Reading an antibody interface on a T9SS target domain

A leucine in a loop of the target lies where an antibody's heavy and light chains meet, within reach of both. The target is the T9SS C-terminal target domain-containing protein from Ignavibacteriales, possibly just one domain of it, and the binder is an antibody Fv. Every structure and verdict here is a computer model's reading of the interface, with nothing measured at the bench.

Target sequence: MRMDGNIMSIWTALIDDSQLATGIEQEQHVPSEFRLYQNYPNPFNPETTISYDLKEPAHIQLKVYNVLGLEIATLVDESKQPGNYKVTVNARHLERSREMASGVYVYRLTTGKSEAVCKMVYLK

Starting design: VH: QVQLVESGGGVAQPGRSLRLSCAASGFTFSKYGMHWVRQAPGKGLEWVAGINSLLDIAYYTDSVKGRFTISRDNSRSTLYLDINSLRAEDTAVYYCARLRVLDGEGYFDLWGLGTLVTVSS VL: DIQVTQSPSSLSAFVGDRVTITCRASQGIDSLLNWYQQKPGRAPKLLISSNFRLQRGVPSRFTASGSGTHFTLTISSLQPEDFATYYCQQIPYSLTLAFGGGTKVDIK

Here is the predicted structure of the unmutated complex.
């Protein structure tokens, strides 16, 4: 007899004569859509938070551009599970922060299949 | 072929308005930032306005802010410049230009032939 | 704001001469400069993009060099078709787009 000490499996393993009963798995709040939210605060100085939802596993990129389309920074570049996410951004700590004037900037979230774009206002 | 063709130039009195158009062909217009660059007779090149491909955000040189409006219609692959409150110093050939971004650098890799705007009383 | 100044404003040279055009930025820049050629009555044409990339159809007698605040365009052996005005340009991240004032190259 093998009793699994793993917390996730202990009460799913106690079902029957050698059969598993249902473990109660709490429903995760998996977003129903891919979504990029407006940053807050906006305008910001020097910090803001960018929120986004993933409905499925994906390798994502979240990048900041100036209005010419030149890349200022990569905020996220990694694989993520479905969920709700937040990234706190400090304009003074970005890769090209010395080149950031007050003005309009664009942030873009991409996956292999989807993209979304929002604008934000930096007040230095 | 890949090209940009401007139109809509002409002679205008000060204080009047004109609309310039730039028809793009041979490339995916909606993927590029588009710009207007002008050149007064006998003078150098002056950047006027741009509109990005990300969110159609417009930006302008200081001397034209509040008077000029850049816009685009991606379904017709056409860039516009609405020139209001014309002044004598707006007399120039107006070029449409495509901004290419590669390796974090930008440059104008495609130009139209230009359209002349003459402002005279 | 980054300002770009170009020198000389004009020059005259013989066919076969080596010609050098200078462009200076007011601050050191991460970006490389672009170079454009404009023949009389014609639209500008991109000659060399950043990272010194010679555009398709541009003869190898054109070269660009420089870094920081000092950049040059060199024509190693001037040809009759090279009579034009040359412009440098930097597109800074601060959104102040600027062309150099231009260098007119005439035949002697």

Antibody residues carry H: for the heavy chain or L: for the light chain, numbered sequentially along each; target residues have no prefix.

That leucine is Leu68, and its loop neighbors include Val67 and Leu70. In the starting design, CDR-H2 covers Val67 and strand residues such as Val106 and Val117. CDR-H3 meets Leu68 and Leu70, while the light chain reaches from the loop toward Arg96 and Glu99. Each variant is built on the best design so far and compared with it.

What does H:Ile57Leu/L:Asp30Asn do?

Prediction: The calculation disfavors it. In CDR-H2, isoleucine packs against Val67, Val104 and Lys119, whereas leucine, branching farther from the backbone, keeps only Lys119. In CDR-L1, asparagine replaces a negative charge near Glu99 with a hydrogen bond. That looks helpful, so the lost packing is the likelier cost.

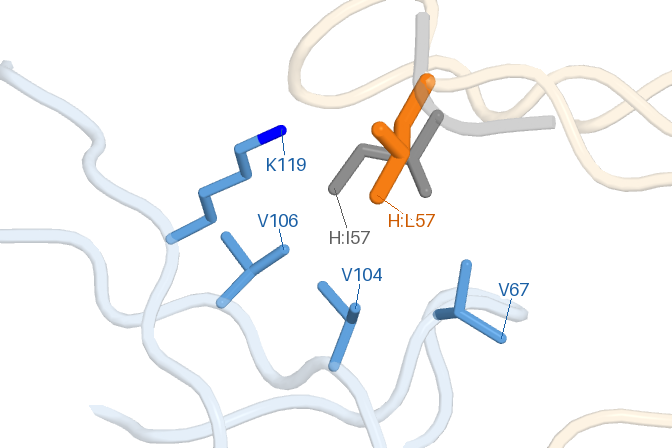
H:Ile57Leu near Val67, Val104 and Lys119, with the old side chain gray, the new one orange and target residues blue. Dashes in these pictures mark polar contacts in a single prediction; only those that persist from model to model count as bonds in the text.

How does L:Asp30Val/L:Tyr93Arg compare?

Prediction: The calculation sees little difference, and the starting design stays. L:Tyr93, in CDR-L3, packs on Leu70, Ile72, Arg96 and Glu99, hydrogen-bonds to Arg96 and uses its backbone to bond to Asn66. Arginine keeps only the packing on Arg96, placing like charges together. Valine removes the repulsion with Glu99 and rests against Arg98, which may offset those losses.

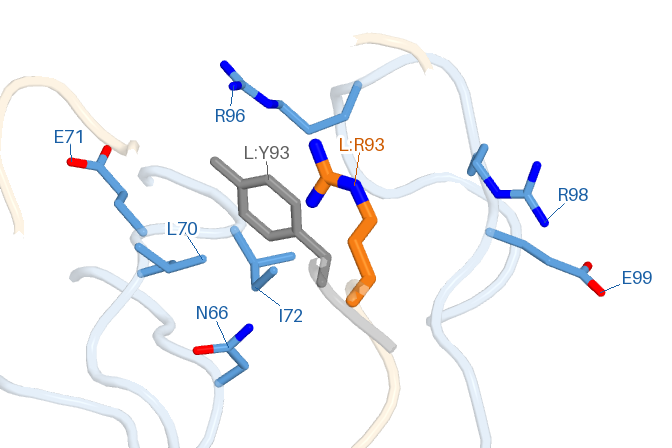
L:Tyr93Arg with Leu70, Ile72, Arg96 and Glu99.

What about H:His35Tyr/H:Tyr59Trp/L:Asp30His?

Prediction: This variant is strongly disfavored. Tyrosine in CDR-H1 packs on Leu68, which H:His35 only grazes, and the new histidine hydrogen-bonds to Glu99. But H:Tyr59 in CDR-H2 lies against Val67 and Leu68, and tryptophan holds no lasting contact. The larger rings may fit poorly around the loop, though neither is tested alone.

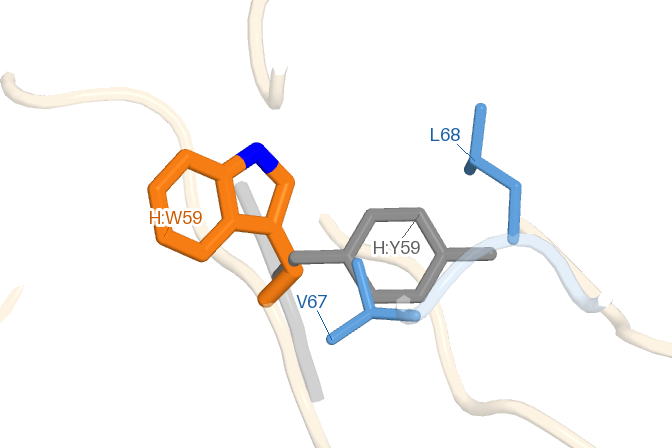
H:Tyr59Trp beside Val67 and Leu68.

How does CDR-L3 respond to L:Ser94Leu/L:Leu97Ile?

Prediction: The pair is disfavored. Leucine at L:94 only brushes the target around Glu99, much as serine does, and isoleucine at L:97 preserves the Leu68 contact. The visible loss is at L:Tyr93, which stops packing on Leu70 and Glu99. A shift in the loop may be responsible, and it seems to outweigh relief of the L:Asp30 repulsion.

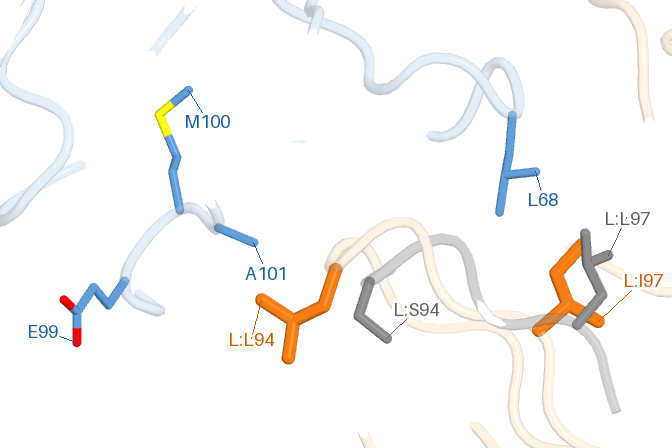
L:Ser94Leu/L:Leu97Ile with Leu68, Glu99, Met100 and Ala101.

Where does L:Asn51Ala/L:Arg53Lys/L:Leu95Gln land?

Prediction: It comes out about level and is not kept. The CDR-L2 positions, L:51 and L:53, have no stable target contact before or after. In CDR-L3, leucine only skims Val67, while glutamine packs on it and hydrogen-bonds to the Val104 backbone. The L:Asp30 repulsion also disappears. The contacts do not explain why these apparent gains bring no advantage.

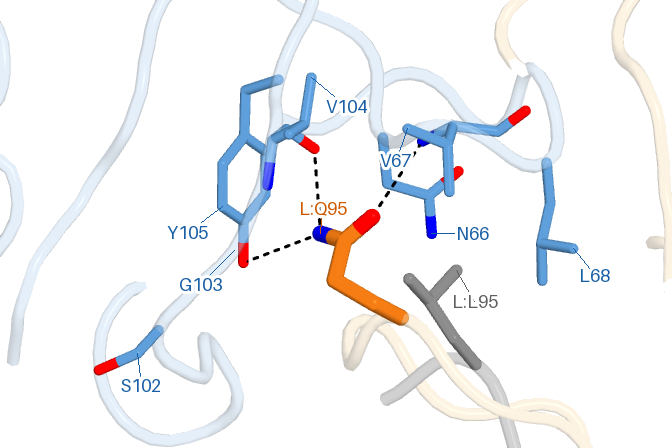
L:Leu95Gln near Val67 and Val104.

What happens with L:Tyr93Lys/L:Leu97Val?

Prediction: The calculation disfavors the change. Lysine keeps the backbone bond to Asn66 and the packing on Ile72, but gives up the tyrosine's contacts with Leu70, Arg96 and Glu99. The shorter valine hardly reaches Leu68, and H:Leu99 loses that residue too. Thinner coverage of the target's hydrophobic loop is a plausible cause.

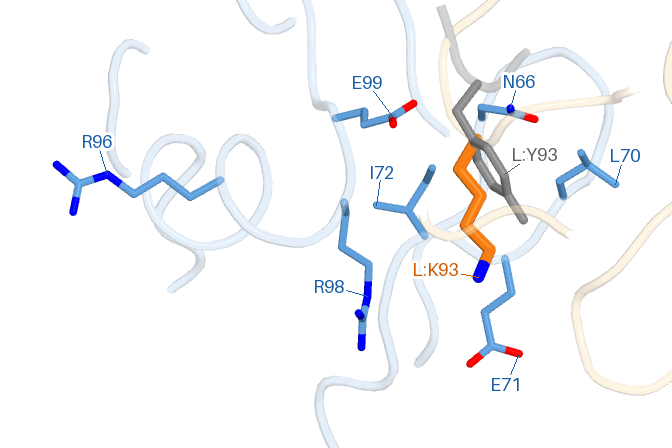
L:Tyr93Lys with Asn66, Leu70, Ile72 and Arg96.

What comes of L:Asp30Asn/L:Pro92Ser?

Prediction: This pair is favored and becomes the best design so far. Asparagine is close to aspartate in size but neutral, and its amide can donate a hydrogen bond. It bonds to and packs against Glu99, where aspartate sets up a repulsion. Serine in CDR-L3, like the proline before it, makes only glancing contact with the target loop. The asparagine offers the clearer explanation, but it also appears in a disfavored variant, and removing proline may matter too.

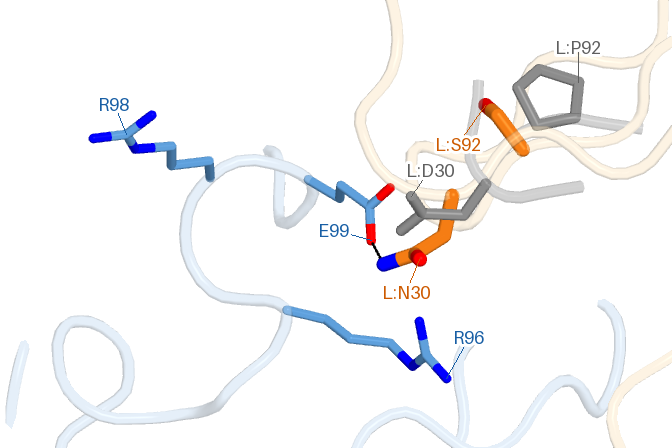
L:Asp30Asn/L:Pro92Ser, with target residues Arg96, Arg98 and Glu99.

How does H:Leu99Phe/L:Leu32Ile/L:Leu33Phe fare?

Prediction: The calculation favors it, and all three mutations carry forward. The partners stay the same: H:99 in CDR-H3 packs on Leu68, L:32 in CDR-L1 packs on Leu70, and L:33 has no regular target contact. Phenylalanine may give Leu68 a broader hydrophobic surface, but the contacts alone do not account for the gain.

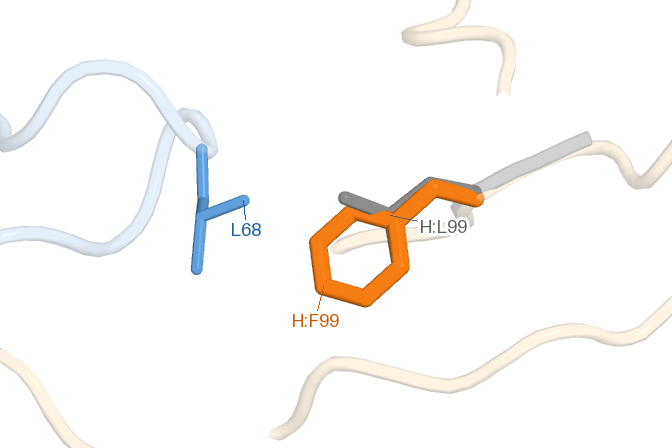
H:Leu99Phe beside Leu68.

What is the effect of H:Leu55Gly/L:Ser94Thr/L:Leu97Val?

Prediction: It is heavily disfavored, and the model cannot place the antibody reliably. Beforehand, H:Leu55 in CDR-H2 packs on Val106, Val117, Cys118 and Lys119, L:Ser94 shares a backbone hydrogen bond with Glu99, and L:Leu97 rests on Leu68. Glycine has no side chain to cover the strands, making it a natural suspect, but the new contacts are unknown.

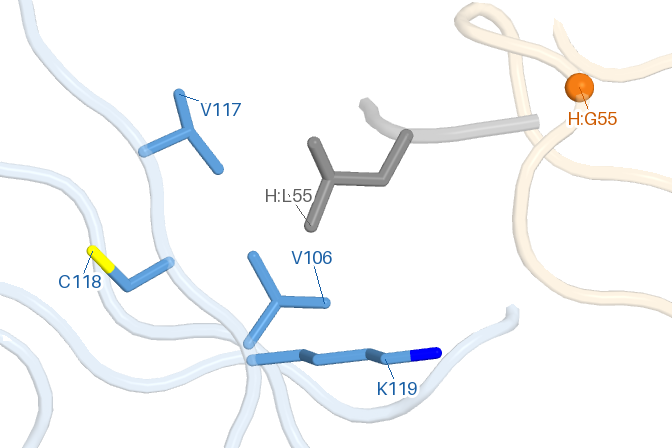
H:Leu55Gly laid onto the earlier design's pose, with Val106, Val117, Cys118 and Lys119.

What does the calculation make of H:Leu55Ile/H:Tyr59Ala?

Prediction: It disfavors the pair. Isoleucine keeps Val106 and Val117 but misses Cys118 and Lys119. Alanine gives up Leu68 and scarcely meets Val67. Elsewhere, H:Leu54 gains Arg108 while L:Leu95 loses its packing on Asn66. Both mutations reduce nonpolar contact, so either could be costly.

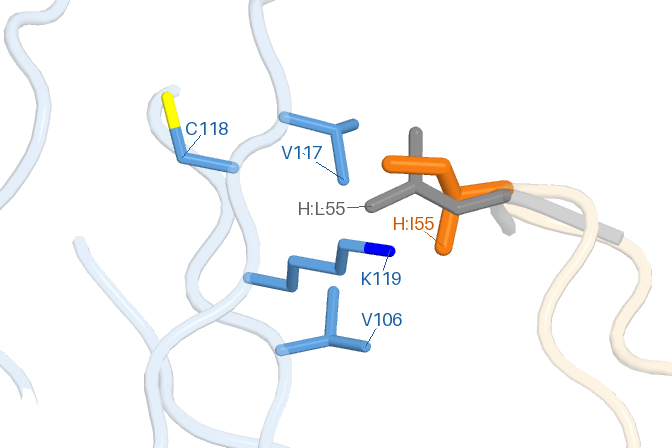
H:Leu55Ile with Val106, Val117, Cys118 and Lys119.

And H:Tyr59Val/L:Leu95Ser?

Prediction: Favored by the calculation, this becomes the best design so far. Valine lets go of Leu68 but still packs on Val67. By this stage L:Leu95 packs on Asn66, Val67 and Leu68; serine keeps the Leu68 contact and hydrogen-bonds to Asn66 and the Val67 backbone. H:Phe99 now reaches Leu70 as well. Smaller side chains may let the loop settle in, with a hydroxyl serving its polar groups, though the credit cannot be divided.

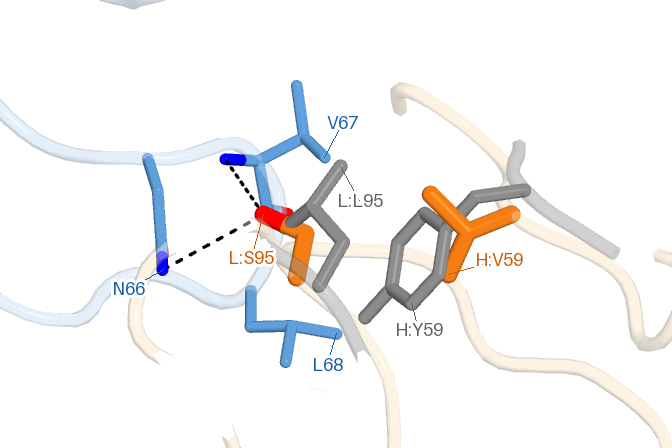
H:Tyr59Val/L:Leu95Ser around Asn66, Val67 and Leu68.

What follows from H:Leu55Tyr/L:Tyr93Val?

Prediction: The result is sharply disfavored. Tyrosine at H:55 touches Val117, Cys118 and Lys119 but loses Val106. Valine at L:93 retains Ile72 and the backbone bond to Asn66, yet seems too short for Leu70, Arg96 and Glu99. Contacts thin out on both sides of the site, which probably explains the size of the drop.

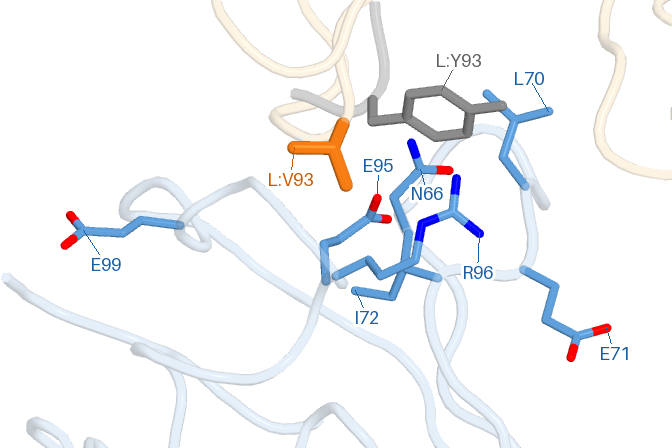
L:Tyr93Val with Asn66, Leu70, Ile72, Arg96 and Glu99.

How about H:Gly106Ala/L:Thr96Ser?

Prediction: Neither favored nor disfavored, it is left behind. H:106 in CDR-H3 only grazes Leu70, and L:96 in CDR-L3 only grazes Leu68, with either side chain. Adding or removing a methyl group at these margins seems tolerable, even though L:Tyr93 loses its Glu99 packing and L:Ser95 its bond to the Val67 backbone.

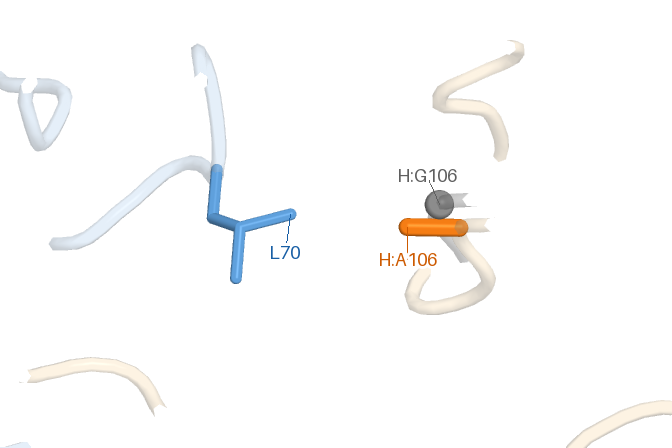
H:Gly106Ala near Leu70.

Where does H:Leu55Trp/H:Phe99Trp/L:Ser95Ile end up?

Prediction: The calculation disfavors it by a wide margin. Tryptophan at H:55 loses Val106, as tyrosine does. At H:99 it keeps both target leucines and adds a hydrogen bond to the Leu68 backbone. Isoleucine has no hydroxyl to sustain serine's bonds and only skims the loop. L:Asn30 also loses its bond to Glu99, and L:Ile32 its packing on Leu70, suggesting that the added bulk unsettles the fit.

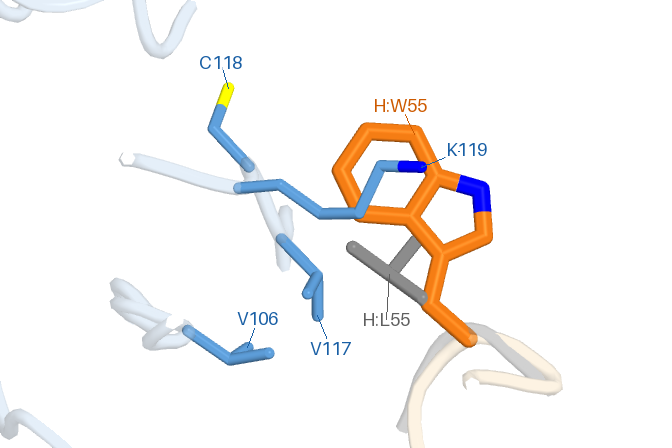
H:Leu55Trp with Val106, Val117, Cys118 and Lys119.

What does H:Phe99Thr/L:Asn30Tyr/L:Tyr93Met bring?

Prediction: It is strongly disfavored. Threonine loses phenylalanine's hold on Leu68 and Leu70. Methionine reproduces the packing of L:Tyr93 but none of its hydrogen bonds. Tyrosine at L:30 spreads over Glu95, Arg96 and Glu99, bonding to Glu99 through its backbone. Other contacts shift: H:Val59 and L:Ile91 pick up Leu68, while H:Leu55 loses Val106, H:Val101 loses Leu70 and L:Ser95 loses its Asn66 bond. The new contacts apparently cannot replace the old arrangement.

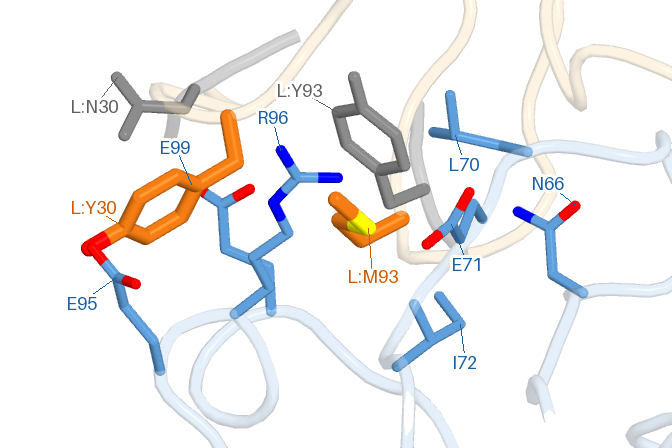
L:Asn30Tyr/L:Tyr93Met with Leu70, Ile72, Glu95, Arg96 and Glu99.

How does H:Leu55Ile/H:Ile57Phe/L:Ile29Val do?

Prediction: This combination is disfavored. Isoleucine at H:55 again misses Cys118, although it keeps Lys119, and H:Leu54 again gains Arg108. Phenylalanine at H:57 holds Val67 and trades Lys119 for Val104. In CDR-L1, shortening L:Ile29 to valine nearly removes its contact with Glu99. Several small packing losses may be adding up.

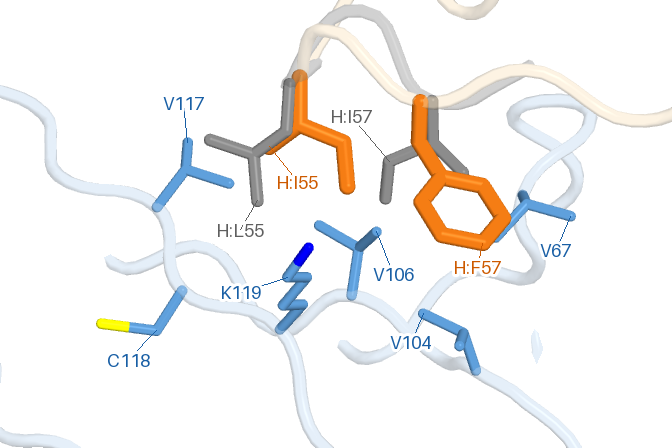
H:Leu55Ile/H:Ile57Phe with Val67, Val104, Val106, Val117, Cys118 and Lys119.

The best design overall carries H:Tyr59Val/H:Leu99Phe/L:Asp30Asn/L:Leu32Ile/L:Leu33Phe/L:Pro92Ser/L:Leu95Ser. The calculation strongly favors it over the start and models its interface with confidence.

Final design: VH: QVQLVESGGGVAQPGRSLRLSCAASGFTFSKYGMHWVRQAPGKGLEWVAGINSLLDIAVYTDSVKGRFTISRDNSRSTLYLDINSLRAEDTAVYYCARFRVLDGEGYFDLWGLGTLVTVSS VL: DIQVTQSPSSLSAFVGDRVTITCRASQGINSIFNWYQQKPGRAPKLLISSNFRLQRGVPSRFTASGSGTHFTLTISSLQPEDFATYYCQQISYSSTLAFGGGTKVDIK

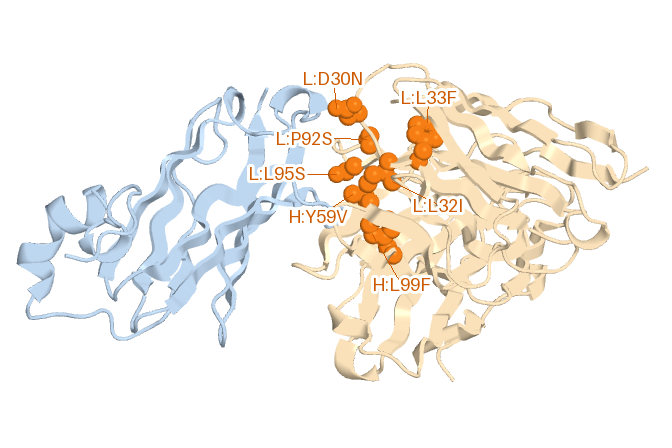
The final complex, with the target pale blue, the binder pale orange and side chains that differ from the start as orange spheres.

So what does this target want? Since the mutations come in groups, the lessons are inferences. Over the strands, the predictions favor leucine at H:55, spanning Val106, Val117, Cys118 and Lys119, and isoleucine at H:57, against Val67 and Lys119. Every variant replacing either is disfavored. H:Leu54 on Tyr65 and Val106, and H:Asn52 bonded to the Val67 backbone, complete this side but are never varied.

Around the loop, the predictions favor fitted hydrophobic side chains: valine at H:59 for Val67, phenylalanine at H:99 for Leu68 and Leu70, and H:Val101 and L:Ile32 for Leu70. They also favor keeping leucine at L:97. The loop's polar groups appear to suit a small hydrogen-bonding residue, serine, at L:95.

Toward Arg96 and Glu99, the predictions favor neutral asparagine at L:30 and tyrosine at L:93, which combines broad packing with hydrogen bonding. No replacement for that tyrosine comes out ahead, though one variant with arginine draws level. They argue against a negative charge beside Glu99, against stripping side chains down at H:55, H:59 or H:99, and against assuming bigger is better: every variant that introduces tryptophan is strongly disfavored.